# Designing a minibinder against a thioesterase

The target is a thioesterase from Gammaproteobacteria.

Target sequence: MARLQIDRSHYGFWHAVATRWGDQDPLGHVNNTRFYAFDEDARTAYFGALWGDDPKFWQEYGLILGRLSCDFVAQLKHPATVDIGLRIRRLGSSSLCTEGAMFDGDRLVAVTEGVVVWFDYKAQKPARIPDAVRAKVMAREPVAPES

Starting binder: SDPLRELVEAAVRRARERGEPVTADALAQNPEVNKAIKKLARRLIREGGVEVDGTVYEEESEAHLIVRLLFKAAVEEYLASQ

A model of the two together, with the target as the first chain:
Amino acid sequence: MARLQIDRSHYGFWHAVATRWGDQDPLGHVNNTRFYAFDEDARTAYFGALWGDDPKFWQEYGLILGRLSCDFVAQLKHPATVDIGLRIRRLGSSSLCTEGAMFDGDRLVAVTEGVVVWFDYKAQKPARIPDAVRAKVMAREPVAPES
Amino acid sequence: SDPLRELVEAAVRRARERGEPVTADALAQNPEVNKAIKKLARRLIREGGVEVDGTVYEEESEAHLIVRLLFKAAVEEYLASQ
């Protein structure tokens, strides 16, 4: 029997989402599509915590999800509270790569990988991530993001 | 011996020899590395399964995804130690 450990301290940000009865498919498992919504909830909380509610900043810029993949490790049954550890694994010029690890208690049920693009709404195109944003991400992350 | 560490070291060495990116994400997406991760996961299942923080996983597909996650963390630790 191989004994492995997931170092939860690598995830500097944690968000909890309670499942709902309606998240289940007819066979009594949380539908796989719900894990993408759980990731979105965690991602929204992560970036909201960086800036708080600075409305001027968010009126001109946003974070556009460009790609999201999910590894469905194990099935999840309602009722559950899903604990989601989220980290920024890579910090590029105009994009960030996210990794989410989702737990039901001690049980890993899903892993997500996302690409989020810093977007200038006025120019309607990706823009370079501001140095202030980079600094906040670097300060949050217990393991420095890759370049 | 630690077979995950050996896999990480081989993957890093292979990428360096080929001039390929040496990052956790790039290595985990490499087809040859992913095959090695699957092989390790299959071996661990044959050896009685994988226990992660008290939870036992007995399916090869589950072990593969867990080992893939741990491989990326191990790459980060290996590179930081150099």

Every structure here, and every gain or loss in affinity, is computed rather than measured.

## 1. K39R

Problem: What happens when K39R exchanges one positive side chain for another in binder helix 3?

Solution: Predicted affinity is higher, and this mutant becomes the best design so far. Neither side chain holds a lasting contact with the target, and binder D25 stops resting against target R89. The contacts do not explain the gain.

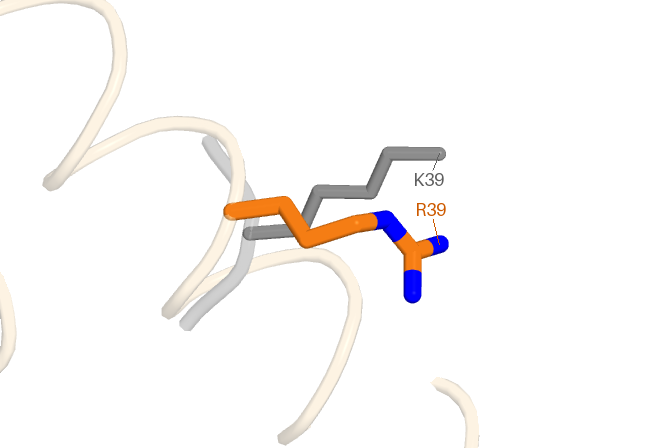
K39R, with the old side chain gray and the new one orange; target residues, blue in close-ups, are too distant to appear here. The close-ups each come from a single predicted structure, whose polar contacts are dashed; the discussion ignores those that don't recur across predictions.

## 2. K72Y

Problem: With K39R carried forward, how does K72Y in helix 4 fare?

Solution: It comes out far behind in the prediction. The lysine forms salt bridges with target E99 and E113, despite lying against the positive R89. Neutral tyrosine cannot replace those bridges, which may explain why no reliable binding arrangement emerges.

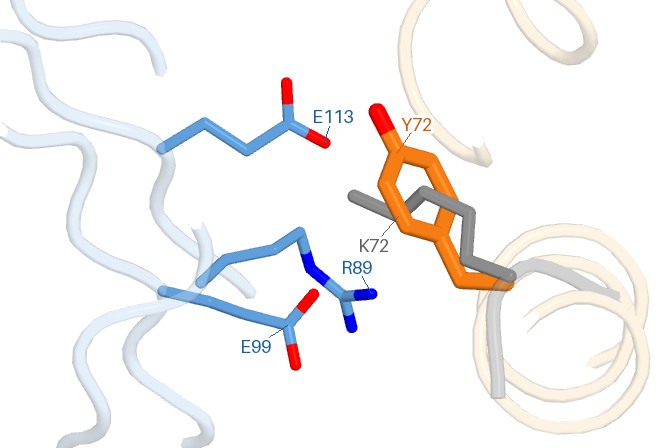
K72Y overlaid on the earlier pose, with target R89, E99 and E113.

## 3. D53W

Problem: D53W puts a large aromatic group in the loop between the binder's strands. What follows?

Solution: Predicted affinity is much lower. Binder D53 hydrogen-bonds to the target backbone, at L4 through its own backbone and at I6 through its side chain. Tryptophan probably cannot reproduce this geometry, and the mutant's placement is uncertain.

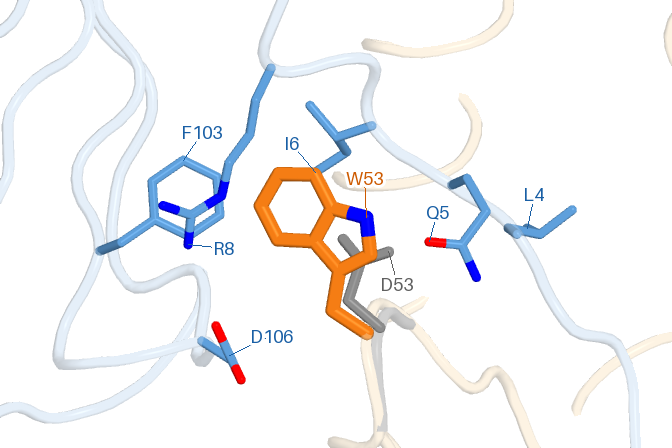
D53W beside target L4, Q5, I6, R8, F103 and D106.

## 4. V50Y

Problem: What does V50Y, a larger side chain in strand 1, do?

Solution: The prediction puts it far behind, with no dependable pose. Valine sits against target L4, beside the backbone pairing between the chains. A tyrosine ring may crowd that close fit.

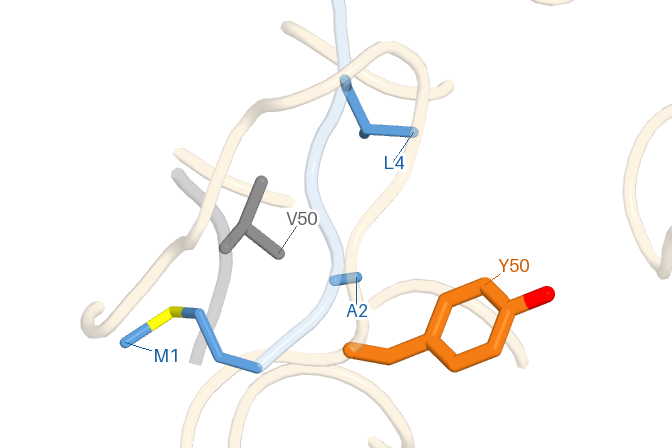
V50Y overlaid on the earlier pose, with target M1, A2 and L4.

## 5. D53A

Problem: D53A trims the loop aspartate to a methyl group. Which way does the prediction move?

Solution: Computed affinity is far lower, and the docking is uncertain. Alanine cannot make aspartate's side-chain hydrogen bond to target I6. Since small and large replacements both lose, that bond is a likelier explanation than bulk alone.

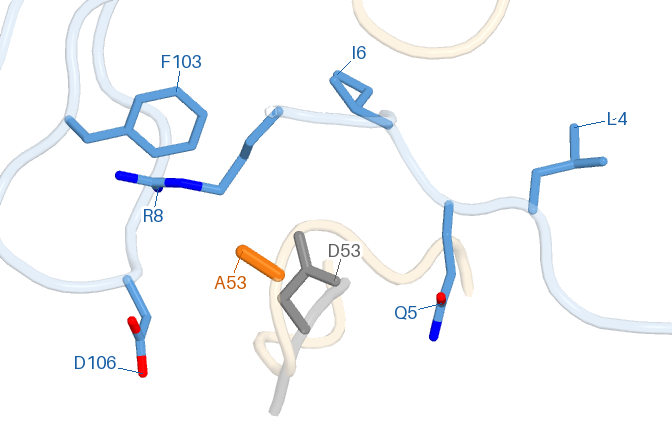
D53A among target L4, Q5, I6, R8, F103 and D106.

## 6. L44V

Problem: How does the design respond to L44V, a shorter hydrophobic residue in helix 3?

Solution: It falls well behind in the prediction and has no clear placement. Leucine leans on target A2. Valine has less reach and favors helices less; either could contribute.

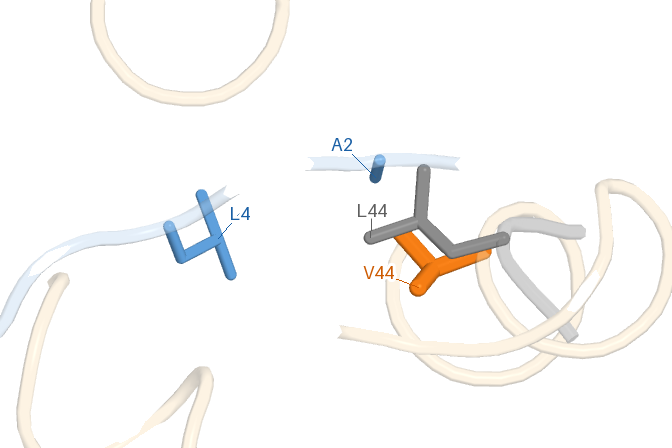
L44V near target A2 and L4.

## 7. V52A

Problem: V52A removes two methyl groups from strand 1. What is the effect?

Solution: Predicted affinity is sharply lower. Valine nestles against target L4 and I6, whereas alanine keeps no consistent contact and the binder adopts a different pose. This hydrophobic packing appears to help position the binder.

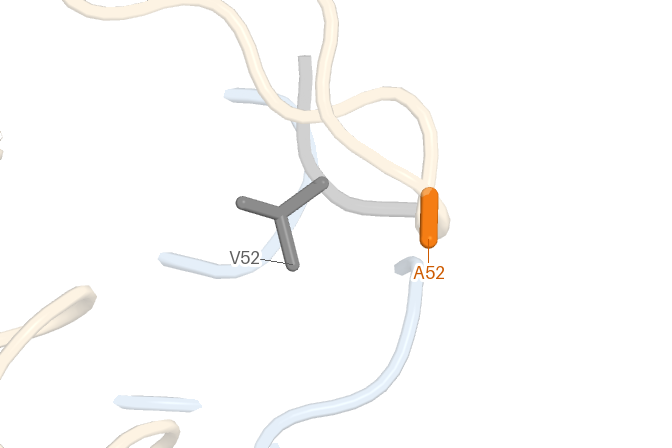
V52A, with the old binder overlaid on the new pose and no target residue near enough to draw.

## 8. K72E

Problem: What comes of reversing a charge in helix 4 with K72E?

Solution: The mutant comes out far behind in the prediction, without a trustworthy pose. Glutamate could suit target R89, but it gives up lysine's salt bridges to E99 and E113 and probably repels both.

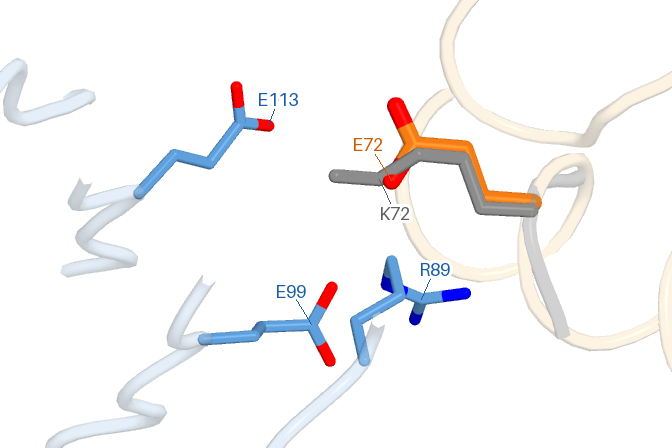
K72E superimposed on the earlier pose, with target R89, E99 and E113.

## 9. E76N

Problem: E76N makes a helix 4 side chain shorter and neutral. How does it compare?

Solution: Its modelled affinity is much lower and its placement unresolved. Glutamate pairs with target R87 and R89 while sitting near the negative E146. Losing those attractions seems to outweigh any relief from repulsion.

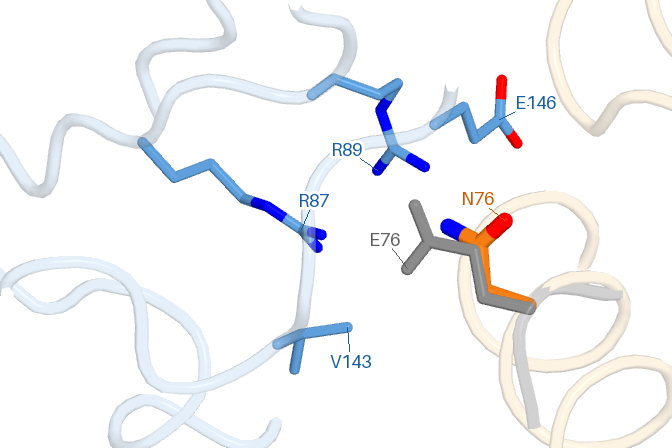
E76N overlaid on the earlier pose, with target R87, R89, V143 and E146.

## 10. L65Y

Problem: Where does L65Y, an aromatic mutation in helix 4, leave the design?

Solution: Far behind in the prediction, with no convincing complex. Leucine fits against target D71 and V73, a space that may not accommodate tyrosine's longer, rigid side chain.

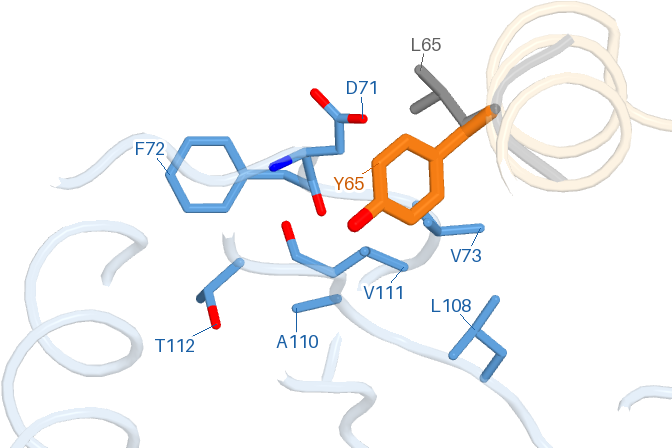
L65Y overlaid on the earlier pose, with target residues including D71, F72, V73 and V111.

## 11. D53E

Problem: D53E keeps the loop's charge and adds one methylene group. What changes?

Solution: Predicted affinity is lower, though less drastically than with tryptophan or alanine. The hydrogen bonds to target L4 and I6 give way to a salt bridge with R8 and contact with the like-charged D106. Aspartate's length apparently matters as well as its chemistry.

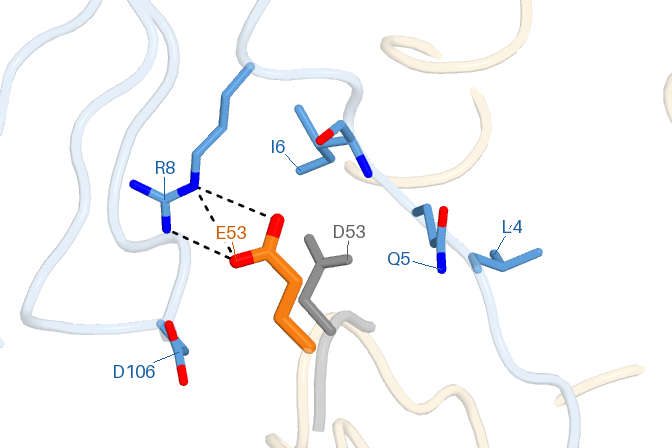
D53E with target L4, Q5, I6, R8 and D106.

## 12. E51L

Problem: What happens when E51L makes a strand 1 position hydrophobic?

Solution: Computed affinity is far lower, and the pose is in doubt. Binder E51 pairs its backbone with target A2 and L4, touches M1 and R3, and forms a salt bridge with R3. Leucine could keep the backbone bonds, so the missing charge is a plausible cause.

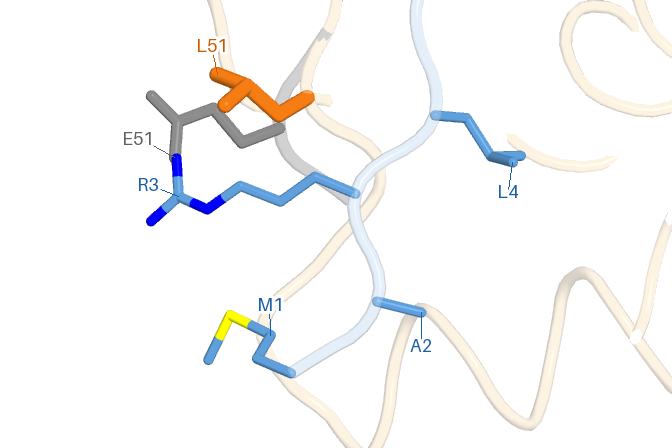
E51L alongside target M1, A2, R3 and L4.

## 13. K72H

Problem: K72H brings an imidazole ring into helix 4. How does it fare?

Solution: The prediction places it far behind and cannot position it reliably. Histidine is shorter than lysine and mostly uncharged at neutral pH, so it probably cannot bridge target E99 and E113.

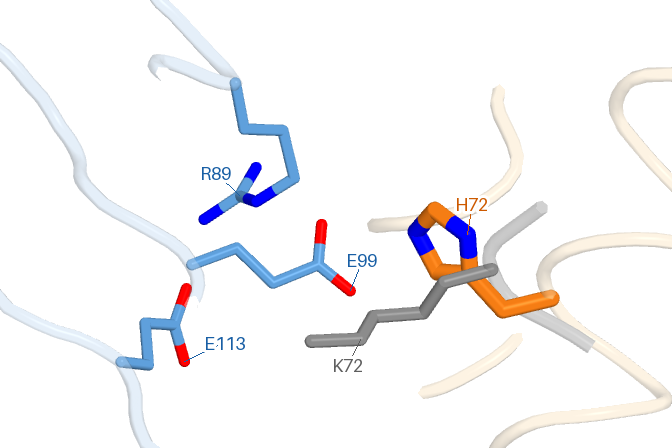
K72H near target R89, E99 and E113.

## 14. T55L

Problem: What is the result of T55L in strand 2?

Solution: Predicted affinity is much lower, with no well-defined pose. Threonine lies against target R107. Leucine is larger, nonpolar and less inclined to form strands, but the contacts do not reveal which difference matters.

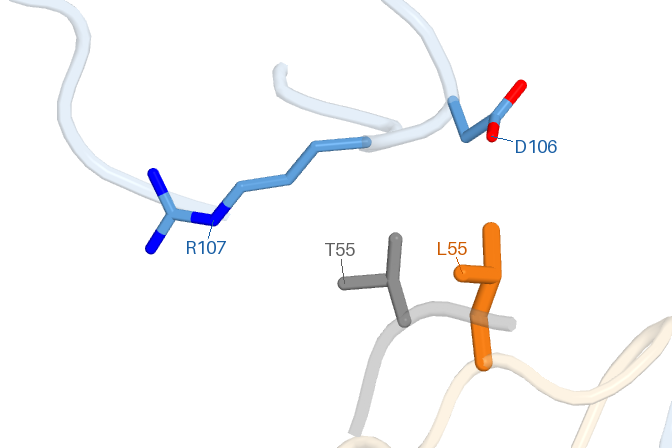
T55L superimposed on the earlier pose, with target D106 and R107.

## 15. E62Q

Problem: E62Q turns an acid in helix 4 into an amide. What follows?

Solution: Predicted affinity is much higher, making K39R/E62Q the best design so far. Glutamate only grazes target V73 and A74. Glutamine hydrogen-bonds to the V73 backbone, and binder Y57 now also packs against V73. An amide can donate a hydrogen bond where a carboxylate cannot, which probably underlies the gain.

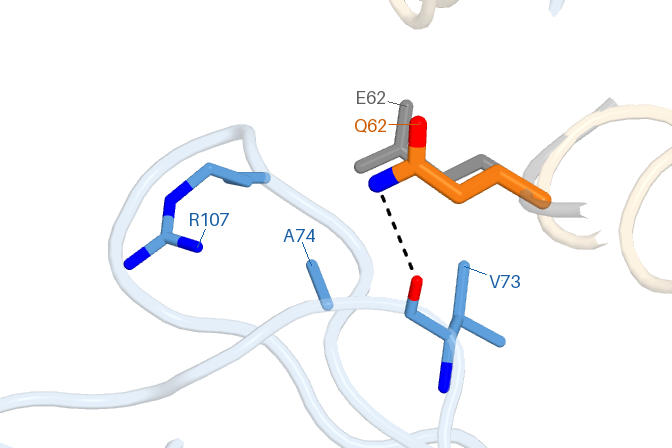
E62Q with target V73, A74 and R107.

## 16. K72Y

Problem: How does K72Y behave when added to K39R/E62Q?

Solution: It again comes out far behind in the prediction, its placement uncertain. Lysine still bridges target E99 and E113 in this background, and Q62 apparently cannot compensate for its removal.

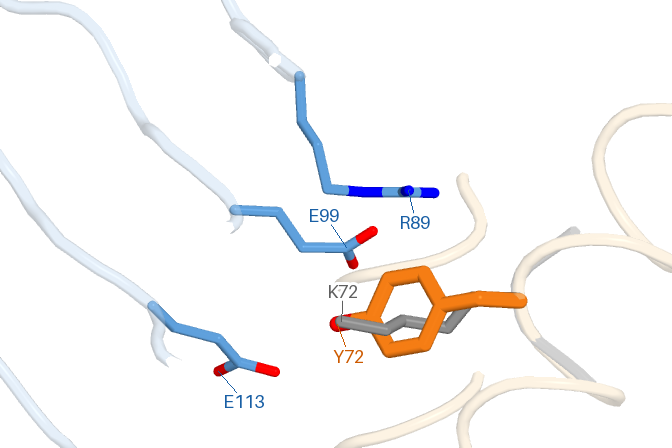
K72Y overlaid on the K39R/E62Q pose, with target R89, E99 and E113.

## What the predictions favor

The best design overall is K39R/E62Q, with far higher predicted affinity than the start and a confidently modelled interface.

Final sequence: SDPLRELVEAAVRRARERGEPVTADALAQNPEVNKAIKRLARRLIREGGVEVDGTVYEEESQAHLIVRLLFKAAVEEYLASQ

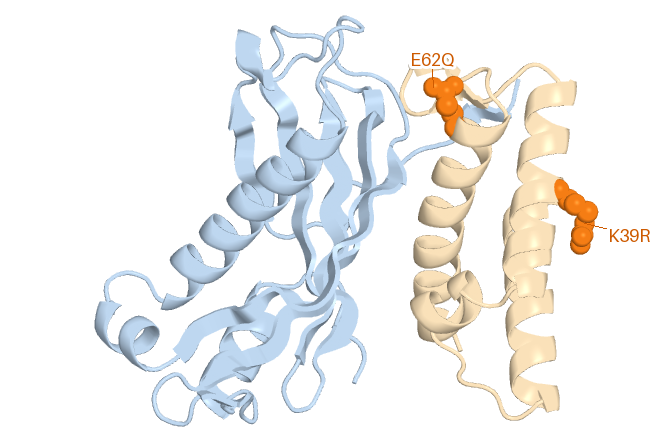
The final complex, with the target pale blue, the binder pale orange, and the K39R and E62Q side chains as orange spheres.

The predictions favor a binder strand paired with the target's N-terminal backbone. Binder V50 and V52 supply compact hydrophobic packing, E51 an acid for target R3, and D53 a short hydrogen-bonding side chain for the backbone of target I6. Nearby, binder L44 and T55 are preferred to the replacements tried.

Along helix 4, they favor an amide at 62 for the backbone of target V73, leucine at 65, a positive lysine at 72 for target E99 and E113, and glutamate at 76 for target R87 and R89.

To preserve predicted affinity, avoid tyrosine at binder positions 50 and 65, shortening 44 or 52, replacing D53, and removing the charges at 51, 72 and 76.